Researcher: The target is a polymerase beta nucleotidyltransferase domain-containing protein from Oligella.

Target sequence: MRPSEALAKHNQDVKNIFSKYPLIKNPKVFGSVSRGEDTEESDIDFLIQAERGVTLFMVSRLKNELSELLGIDVDIVTENQLPPKHKNEIIETAISL

Starting nanobody, numbered sequentially along the chain: EVQLVESGGGVVQPGRSLRLSCAASGFSISDSSMHWVRQAPGKGLEWIGNINYEGLTYYNPSLKSLVTISRDDSTNTLYLQMNSLRAEDTAIYYCARRVGPPSKQDSYFENLYWGKGTLVTVSS

Folding the sequences together gives this model.
Amino acid sequence: MRPSEALAKHNQDVKNIFSKYPLIKNPKVFGSVSRGEDTEESDIDFLIQAERGVTLFMVSRLKNELSELLGIDVDIVTENQLPPKHKNEIIETAISL
Amino acid sequence: EVQLVESGGGVVQPGRSLRLSCAASGFSISDSSMHWVRQAPGKGLEWIGNINYEGLTYYNPSLKSLVTISRDDSTNTLYLQMNSLRAEDTAIYYCARRVGPPSKQDSYFENLYWGKGTLVTVSS
Repeated sequence: MRPSEALAKHNQDVKNIFSKYPLIKNPKVFGSVSRGEDTEESDIDFLIQAERGVTLFMVSRLKNELSELLGIDVDIVTENQLPPKHKNEIIETAISL
Repeated sequence: EVQLVESGGGVVQPGRSLRLSCAASGFSISDSSMHWVRQAPGKGLEWIGNINYEGLTYYNPSLKSLVTISRDDSTNTLYLQMNSLRAEDTAIYYCARRVGPPSKQDSYFENLYWGKGTLVTVSS
């Protein structure tokens, strides 16, 4: 199953998982999924805004929950973690859940 | 021979609408992910959106309310409808074909075959 199909199928469950993390704001999807160019081998890339108090353990738990739900590898990054070469493109084109 | 030829550019007043065309030859646009990209004077490339090989459209969120991408498979032509044009929409507009698989860390512009572009000037 392609990541874009899995996200569409599990849309509410993804939102429910994110709601468990109130300090993790404005989740968005970027990369090939945000263009409908993903394959069955693609990962899902989430862009988030982490408020004060977000820990690496929170992000790791969120990542694992999403990966288990979707059956797909998930990356979770903040704006400051984006590669400088692509940062502006990703921020401008990321799609809200 | 693969060719992409944009047309429909020109001078337009702010607040007006404009439709750009991209005539494709040498391949079927219905089998490709087709993109619109623009470059304003002195600026970098800005991805506008695409229509993928399934016919689904995806948009840059900052432009989503102002643009519509469509295609006509019988004429092998890609379209960009732009509404409520502003001075900052002045740019060269390119159509492009995705010709290779995007990588995990792909920029939006990797492995694109580009048209020659059409200039749109939004000026009173």

Modeller: Every structure and binding outcome here is computed rather than measured.

Researcher: The first mutant is N50E+P102G. The binder's Asn50, in CDR2, rests against target Arg35 and hydrogen-bonds to its backbone. Pro102, in CDR3, grazes target Ser32, Arg35 and Glu37. What happens?

Modeller: Computed binding goes down sharply, with no reliable pose, so the starting design remains the incumbent. Glutamate cannot donate a hydrogen bond as asparagine can, and glycine may loosen CDR3. Either could contribute.

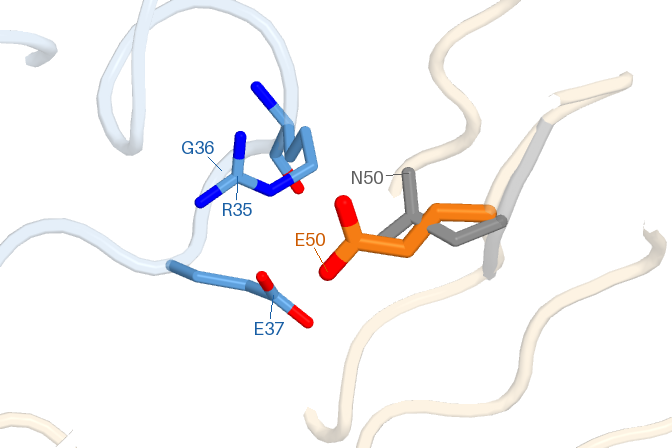
N50E beside target Arg35, Gly36 and Glu37, with the old side chain gray, the new one orange and target residues blue. Throughout, dashed lines are the polar contacts of just the one model drawn; the text follows the consensus of the predictions, so the two can differ.

Researcher: What about S33Y+N52R? Ser33 in CDR1 hydrogen-bonds to target Glu37, and Asn52 in CDR2 to the backbone of target Gly36.

Modeller: The pair is predicted to impair binding, and its new contacts are uncertain. Both replacements are much larger, so they may crowd a target loop that short polar side chains can approach closely.

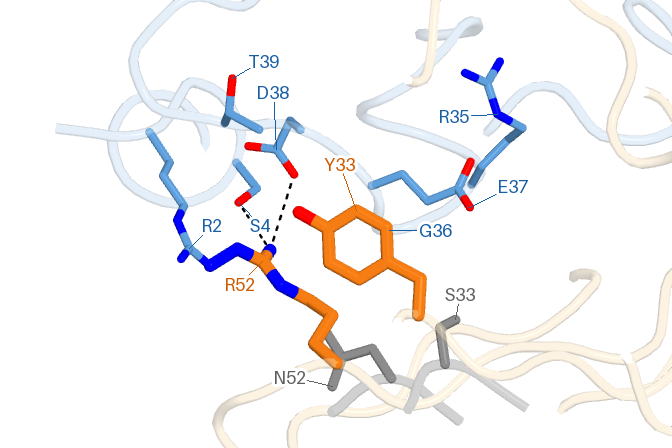
N52R and S33Y with target Arg2 and the loop from Arg35 to Thr39.

Researcher: S33G+Y108F changes that serine along with Tyr108 in CDR3. The tyrosine lies against target Arg35 and Thr93, hydrogen-bonding to Ser34, Thr93 and the Gly31 backbone.

Modeller: The modelled interaction gets weaker, and no clear pose emerges. Each substitution removes a hydrogen-bonding hydroxyl, a plausible cost, though I cannot say which loss matters.

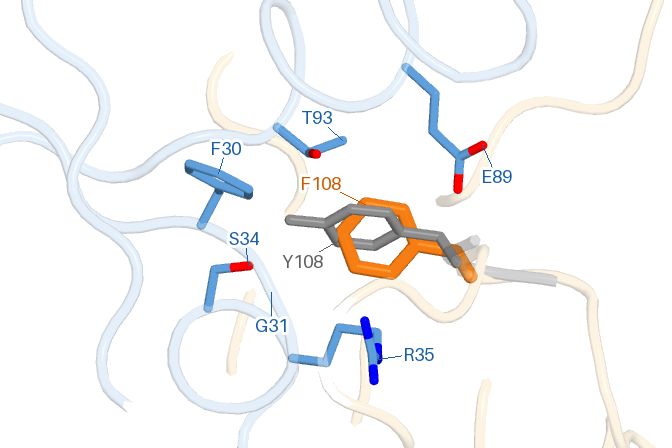
Y108F among target Gly31, Ser34, Arg35 and Thr93.

Researcher: And Y58F+Q105F? Tyr58 in CDR2 covers target Ser34, Arg35 and Gly36, while Gln105 in CDR3 just brushes target His86.

Modeller: Computed binding is essentially unchanged, and the incumbent stays. Phe58 covers the same stretch, and Phe105 meets target Pro83. The hydroxyl at binder position 58 appears dispensable.

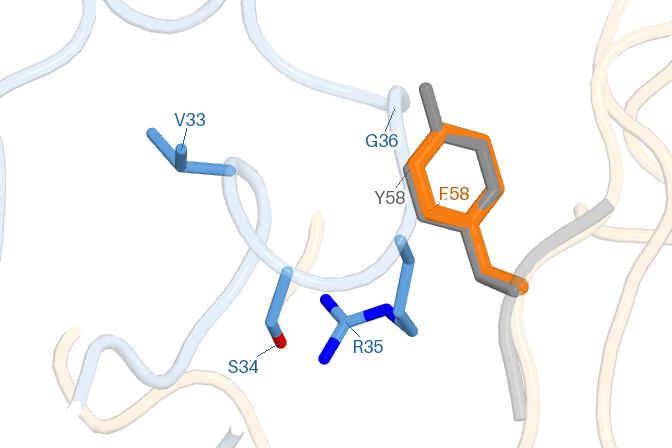
Y58F against target Ser34, Arg35 and Gly36.

Researcher: Y58G+D106Y replaces the same tyrosine, plus Asp106 in CDR3, which forms a salt bridge with target Arg35.

Modeller: This is predicted to destabilize the complex severely, and the binder cannot be placed with confidence. Glycine leaves no ring to cover the target's surface, and Tyr106 has no charge for the salt bridge. Both losses may count.

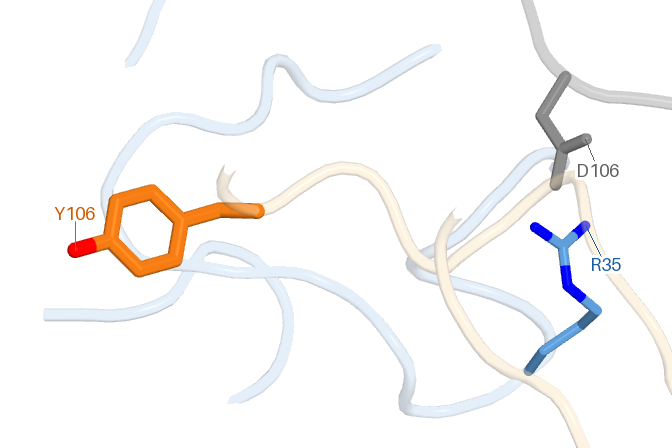
D106Y near target Arg35.

Researcher: How does S33I+Y58T fare? It changes the binder's serine at target Glu37 and its ring over target Ser34 to Gly36.

Modeller: It is predicted to be very harmful, with no dependable geometry. Isoleucine cannot make serine's hydrogen bond, and threonine is probably too short to replace a broad aromatic face.

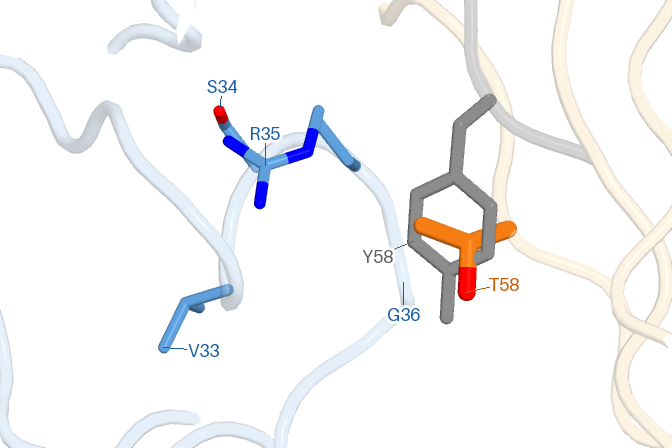
Y58T beside target Val33 to Gly36.

Researcher: Y58F+Y108L replaces both binder tyrosines, the one over target Ser34 to Gly36 and the one bonded to target Gly31, Ser34 and Thr93.

Modeller: Computed binding goes up, making this mutant the incumbent. Phe58 keeps the ring contacts. Leu108 gives up the hydroxyl's bonds but still touches target Arg35, and its backbone hydrogen-bonds to target Glu89. A smaller nonpolar residue may let CDR3 settle differently, although neither substitution appears alone. Tyr108's hydrogen bonds are evidently not essential in the model.

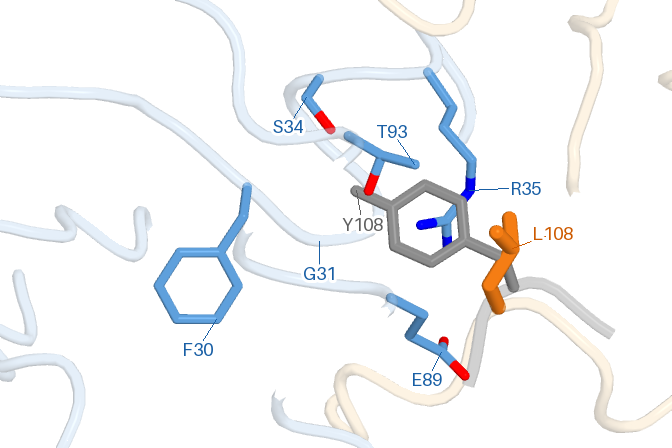
Y108L among target Gly31, Ser34, Arg35, Glu89 and Thr93.

Researcher: On that background, what does H35K+F58D do? His35 in CDR1 hydrogen-bonds to target Glu37, and the binder's Phe58 lies over target Ser34 to Gly36.

Modeller: The modelled interaction gets much weaker, leaving no trustworthy pose. The new charges look complementary to target Glu37 and Arg35, but charge probably cannot replace the fit of the two rings.

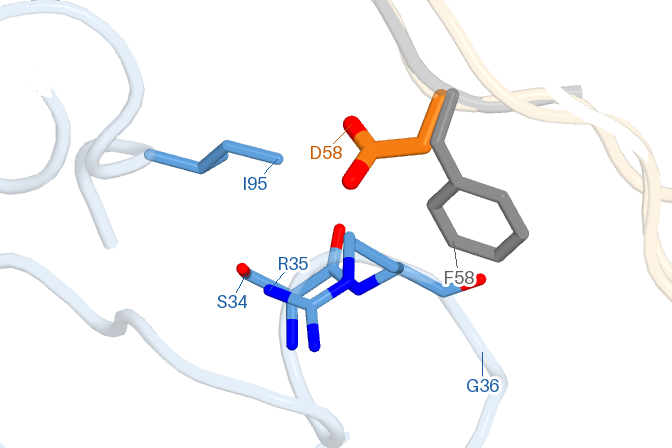
F58D near target Ser34, Arg35, Gly36 and Ile95.

Researcher: Next is N50E+K104R. The binder's Asn50 bonds to the backbone of target Arg35, and Lys104 in CDR3 only just reaches target Asp43.

Modeller: Computed binding drops steeply, and the contacts are unresolved. K104R preserves the charge, and both mutants containing N50E fare badly. That casts suspicion on the glutamate, perhaps repelled by target Glu37, without isolating it.

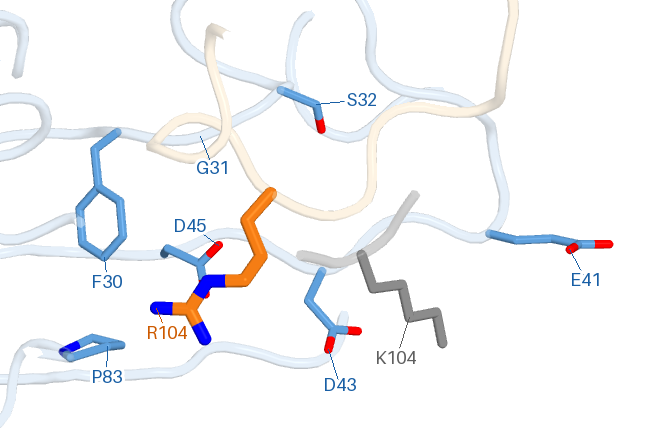
K104R near target Phe30, Asp43 and Asp45.

Researcher: N50Y+R98K changes that asparagine along with Arg98 in CDR3, which forms a salt bridge with target Glu37 while sitting near the positive target Arg35.

Modeller: The pair is predicted to impair binding greatly, with no settled pose. Tyrosine may be too bulky for the backbone contact, and lysine keeps arginine's charge but lacks its flat, multiply hydrogen-bonding tip.

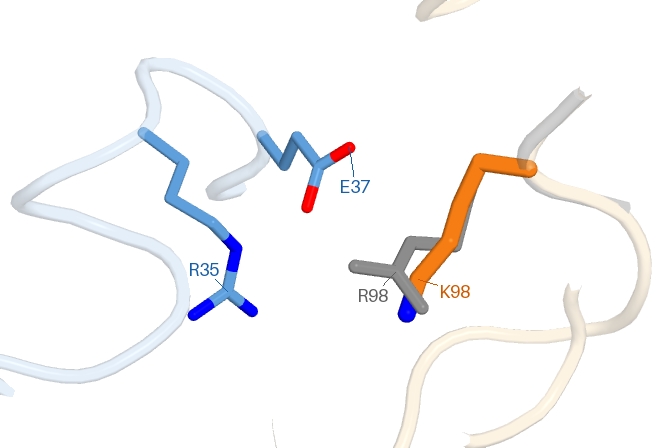
R98K with target Arg35 and Glu37.

Researcher: What of Y53W+D106Q? Tyr53 in CDR2 skims target Arg2, Gly36 and Asp38. In the incumbent, Asp106 sits against target Phe30 and Gly31, close to the negative Asp45.

Modeller: These are predicted to stabilize the complex, and both are carried forward. Trp53 leans on target Glu37, and Gln106 hydrogen-bonds to target His86. The binder's Gln105 gains contact with target Phe30 and Pro83, and its Ser107 bonds to target Glu89, though its Leu108 leaves target Arg35. Relief of charge repulsion may help CDR3 resettle, and the larger ring may also contribute.

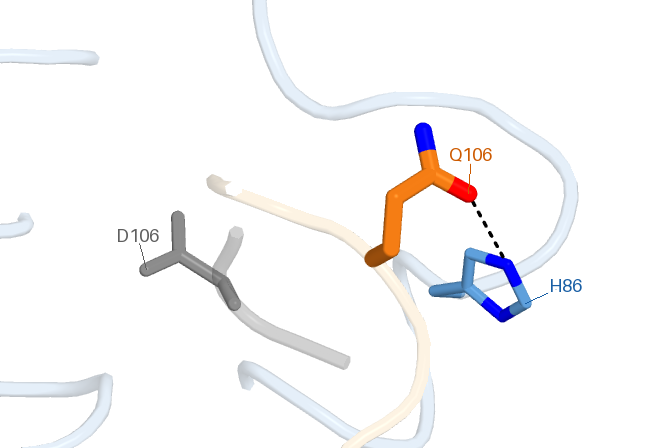
D106Q beside target His86.

Researcher: Then N52I+R98K, at the binder's hydrogen bond to the target Gly36 backbone and its salt bridge to target Glu37?

Modeller: Computed binding goes far down, and the arrangement is uncertain. Isoleucine's side chain cannot bond to the backbone, and lysine again may be a poor stand-in for arginine. Their effects cannot be separated.

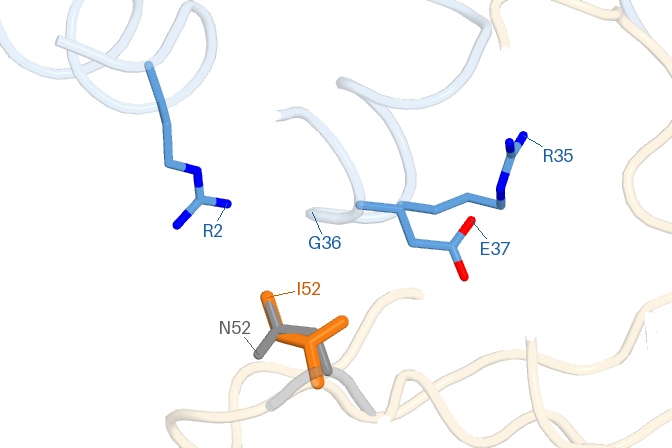
N52I near target Arg2, Arg35, Gly36 and Glu37.

Researcher: F58L+R98H alters that same salt bridge and the binder's ring over target Ser34 to Gly36.

Modeller: It is predicted to be strongly harmful, and no credible pose results. Histidine is shorter than arginine and mostly neutral, so it probably loses the bridge. Leucine remains nonpolar but offers no flat face.

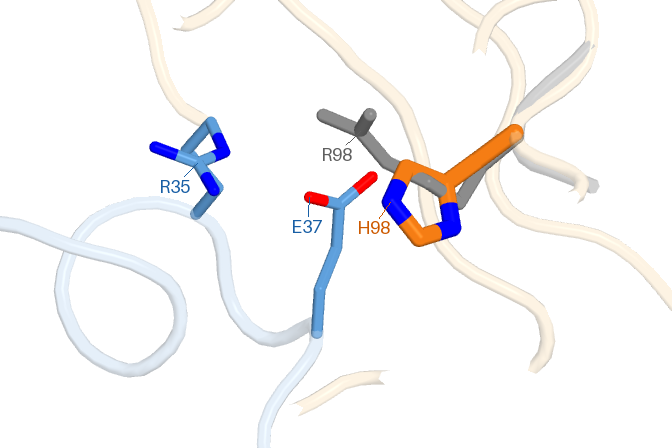
R98H with target Arg35 and Glu37.

Researcher: Consider W53K+K104M. The binder's Trp53 touches target Glu37, and its Lys104 now forms salt bridges with target Asp43 and Asp75.

Modeller: The pair is predicted to be harmless but no help, so the incumbent stands. Lys53 finds no lasting partner, and Met104 grazes target Phe30. The binder's Gln105 loses its packing against target Phe30 and Pro83, as does its Ser107 against target His86. The contacts do not explain why so much loss is tolerated.

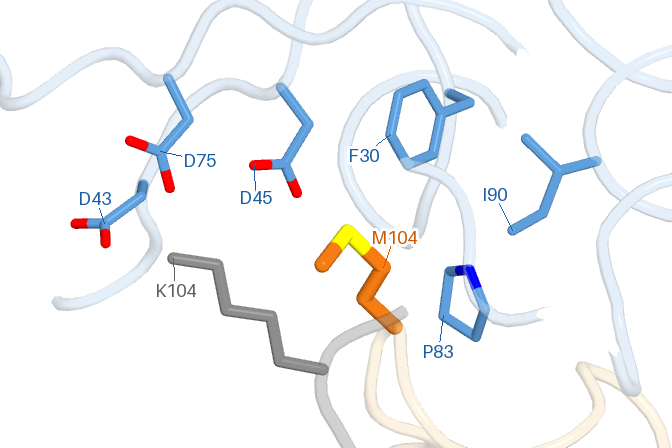
K104M among target Phe30, Asp43 and Asp75.

Researcher: F58Y+Q106D restores two starting residues. Currently the binder's Phe58 covers target Ser34 to Gly36, and its Gln106 bonds to target His86.

Modeller: The modelled interaction gets weaker. Tyr58 keeps target Arg35 and Gly36 but loses Ser34. Asp106 forms a salt bridge with target Arg35 and touches Phe30, Gly31 and Ile90, while the binder's Gln105 and Ser107 lose packing. Since the hydroxyl at 58 seems unimportant in Y58F+Q105F, a preference for neutral glutamine at 106 is plausible, though unproven.

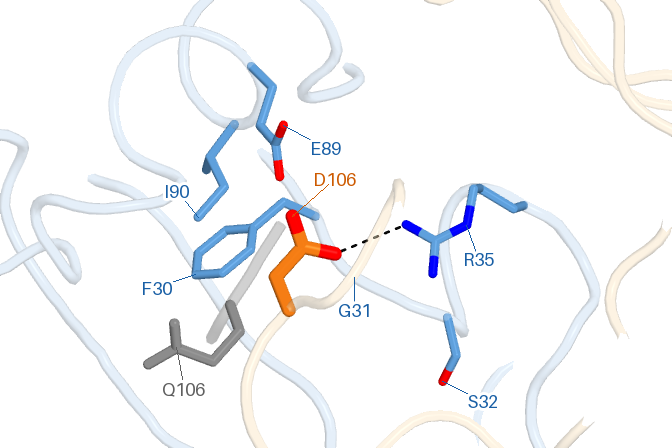
Q106D among target Phe30, Gly31, Arg35 and Ile90.

Researcher: And Y59H+P102G? Tyr59 in CDR2 lightly touches target Ile95, as the binder's Pro102 does target Arg35.

Modeller: Computed binding goes down. His59 has no steady contact, Gly102 skims target Ser32, Glu37, Thr39 and Ser42, and the binder's Leu108 regains target Arg35. These contacts offer little explanation. Both mutants with P102G lose ground, so proline may help hold the loop's shape.

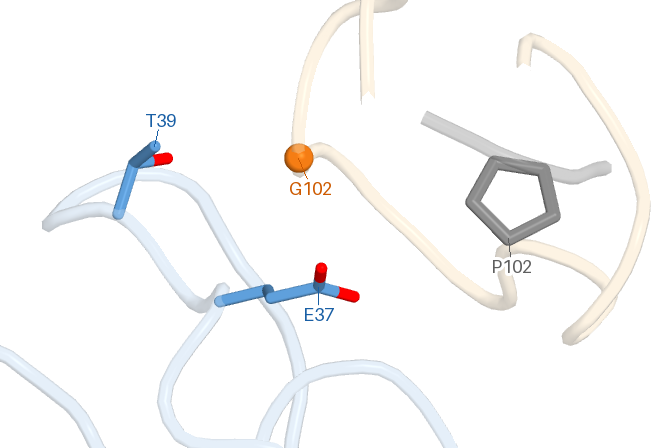
P102G near target Glu37 and Thr39.

Researcher: What about L108P+F109L? Both CDR3 residues lie against target Glu89, and Leu108 also bonds to it through its backbone.

Modeller: This is predicted to improve binding greatly, and it becomes the incumbent. Pro108 lacks that hydrogen bond but nestles against target Arg35, Glu89 and Thr93, while Leu109 keeps the Glu89 contact. The binder's framework Pro61 gains target Ile95, and its Pro102 gains target Ser32 and Thr39. Proline may fix CDR3 in a fitting shape, though the smaller residue at 109 could matter too.

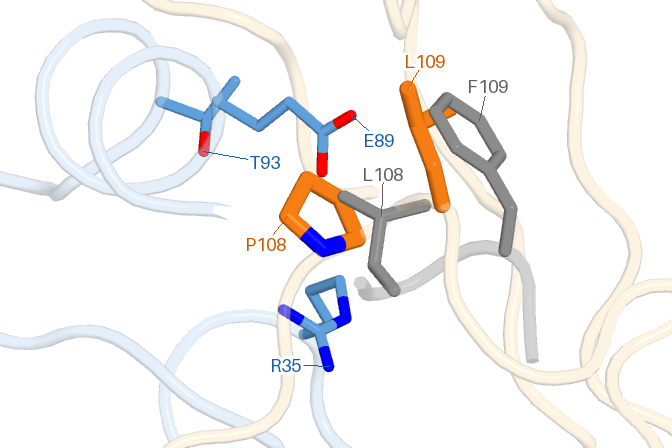
L108P and F109L against target Arg35, Glu89 and Thr93.

Researcher: Which design comes out best overall?

Modeller: That one, carrying Y53W+Y58F+D106Q+Y108P+F109L. Its modelled interaction is far stronger than the starting design's, and its interface is predicted with confidence.

Its sequence: EVQLVESGGGVVQPGRSLRLSCAASGFSISDSSMHWVRQAPGKGLEWIGNINWEGLTFYNPSLKSLVTISRDDSTNTLYLQMNSLRAEDTAIYYCARRVGPPSKQQSPLENLYWGKGTLVTVSS

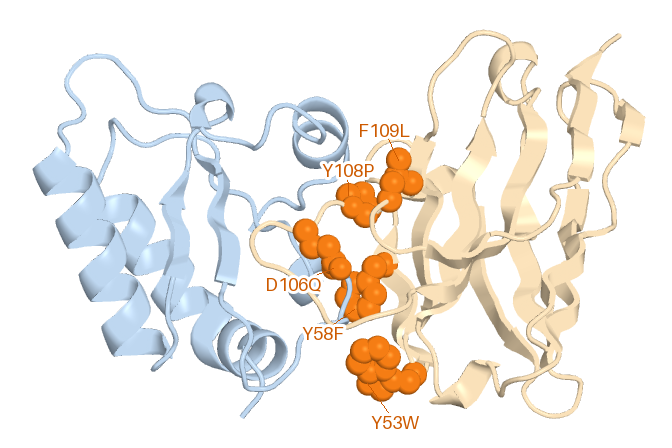
The whole final complex, with the target pale blue, the binder pale orange and side chains that differ from the start as orange spheres.

Researcher: So what does this target want from a binder?

Modeller: The predictions favor a close fit around target Ser34 to Glu37. On the binder, that means small polar Ser33, hydrogen-bonding His35 and positive Arg98 around target Glu37, with asparagines at 50 and 52 bonding to the target backbone. An aromatic ring at 58 and framework Trp47 lie against target Arg35.

In CDR3, they favor proline at 102, neutral polar Gln106, and compact nonpolar Pro108 and Leu109 against the target helix bearing Glu89. In the best design, Gln106 bonds to target Arg35, and neighboring Ser107 to target His86. Binder positions 53, 104 and 105 seem more tolerant.

They disfavor acidic or bulky residues at 50, larger ones at 33 and 52, losing the ring at 58, and replacing Arg98, even with lysine. Because every mutant changes two residues, these preferences are inferences, but together they suggest that shape and backbone hydrogen bonds matter more here than adding opposite charges.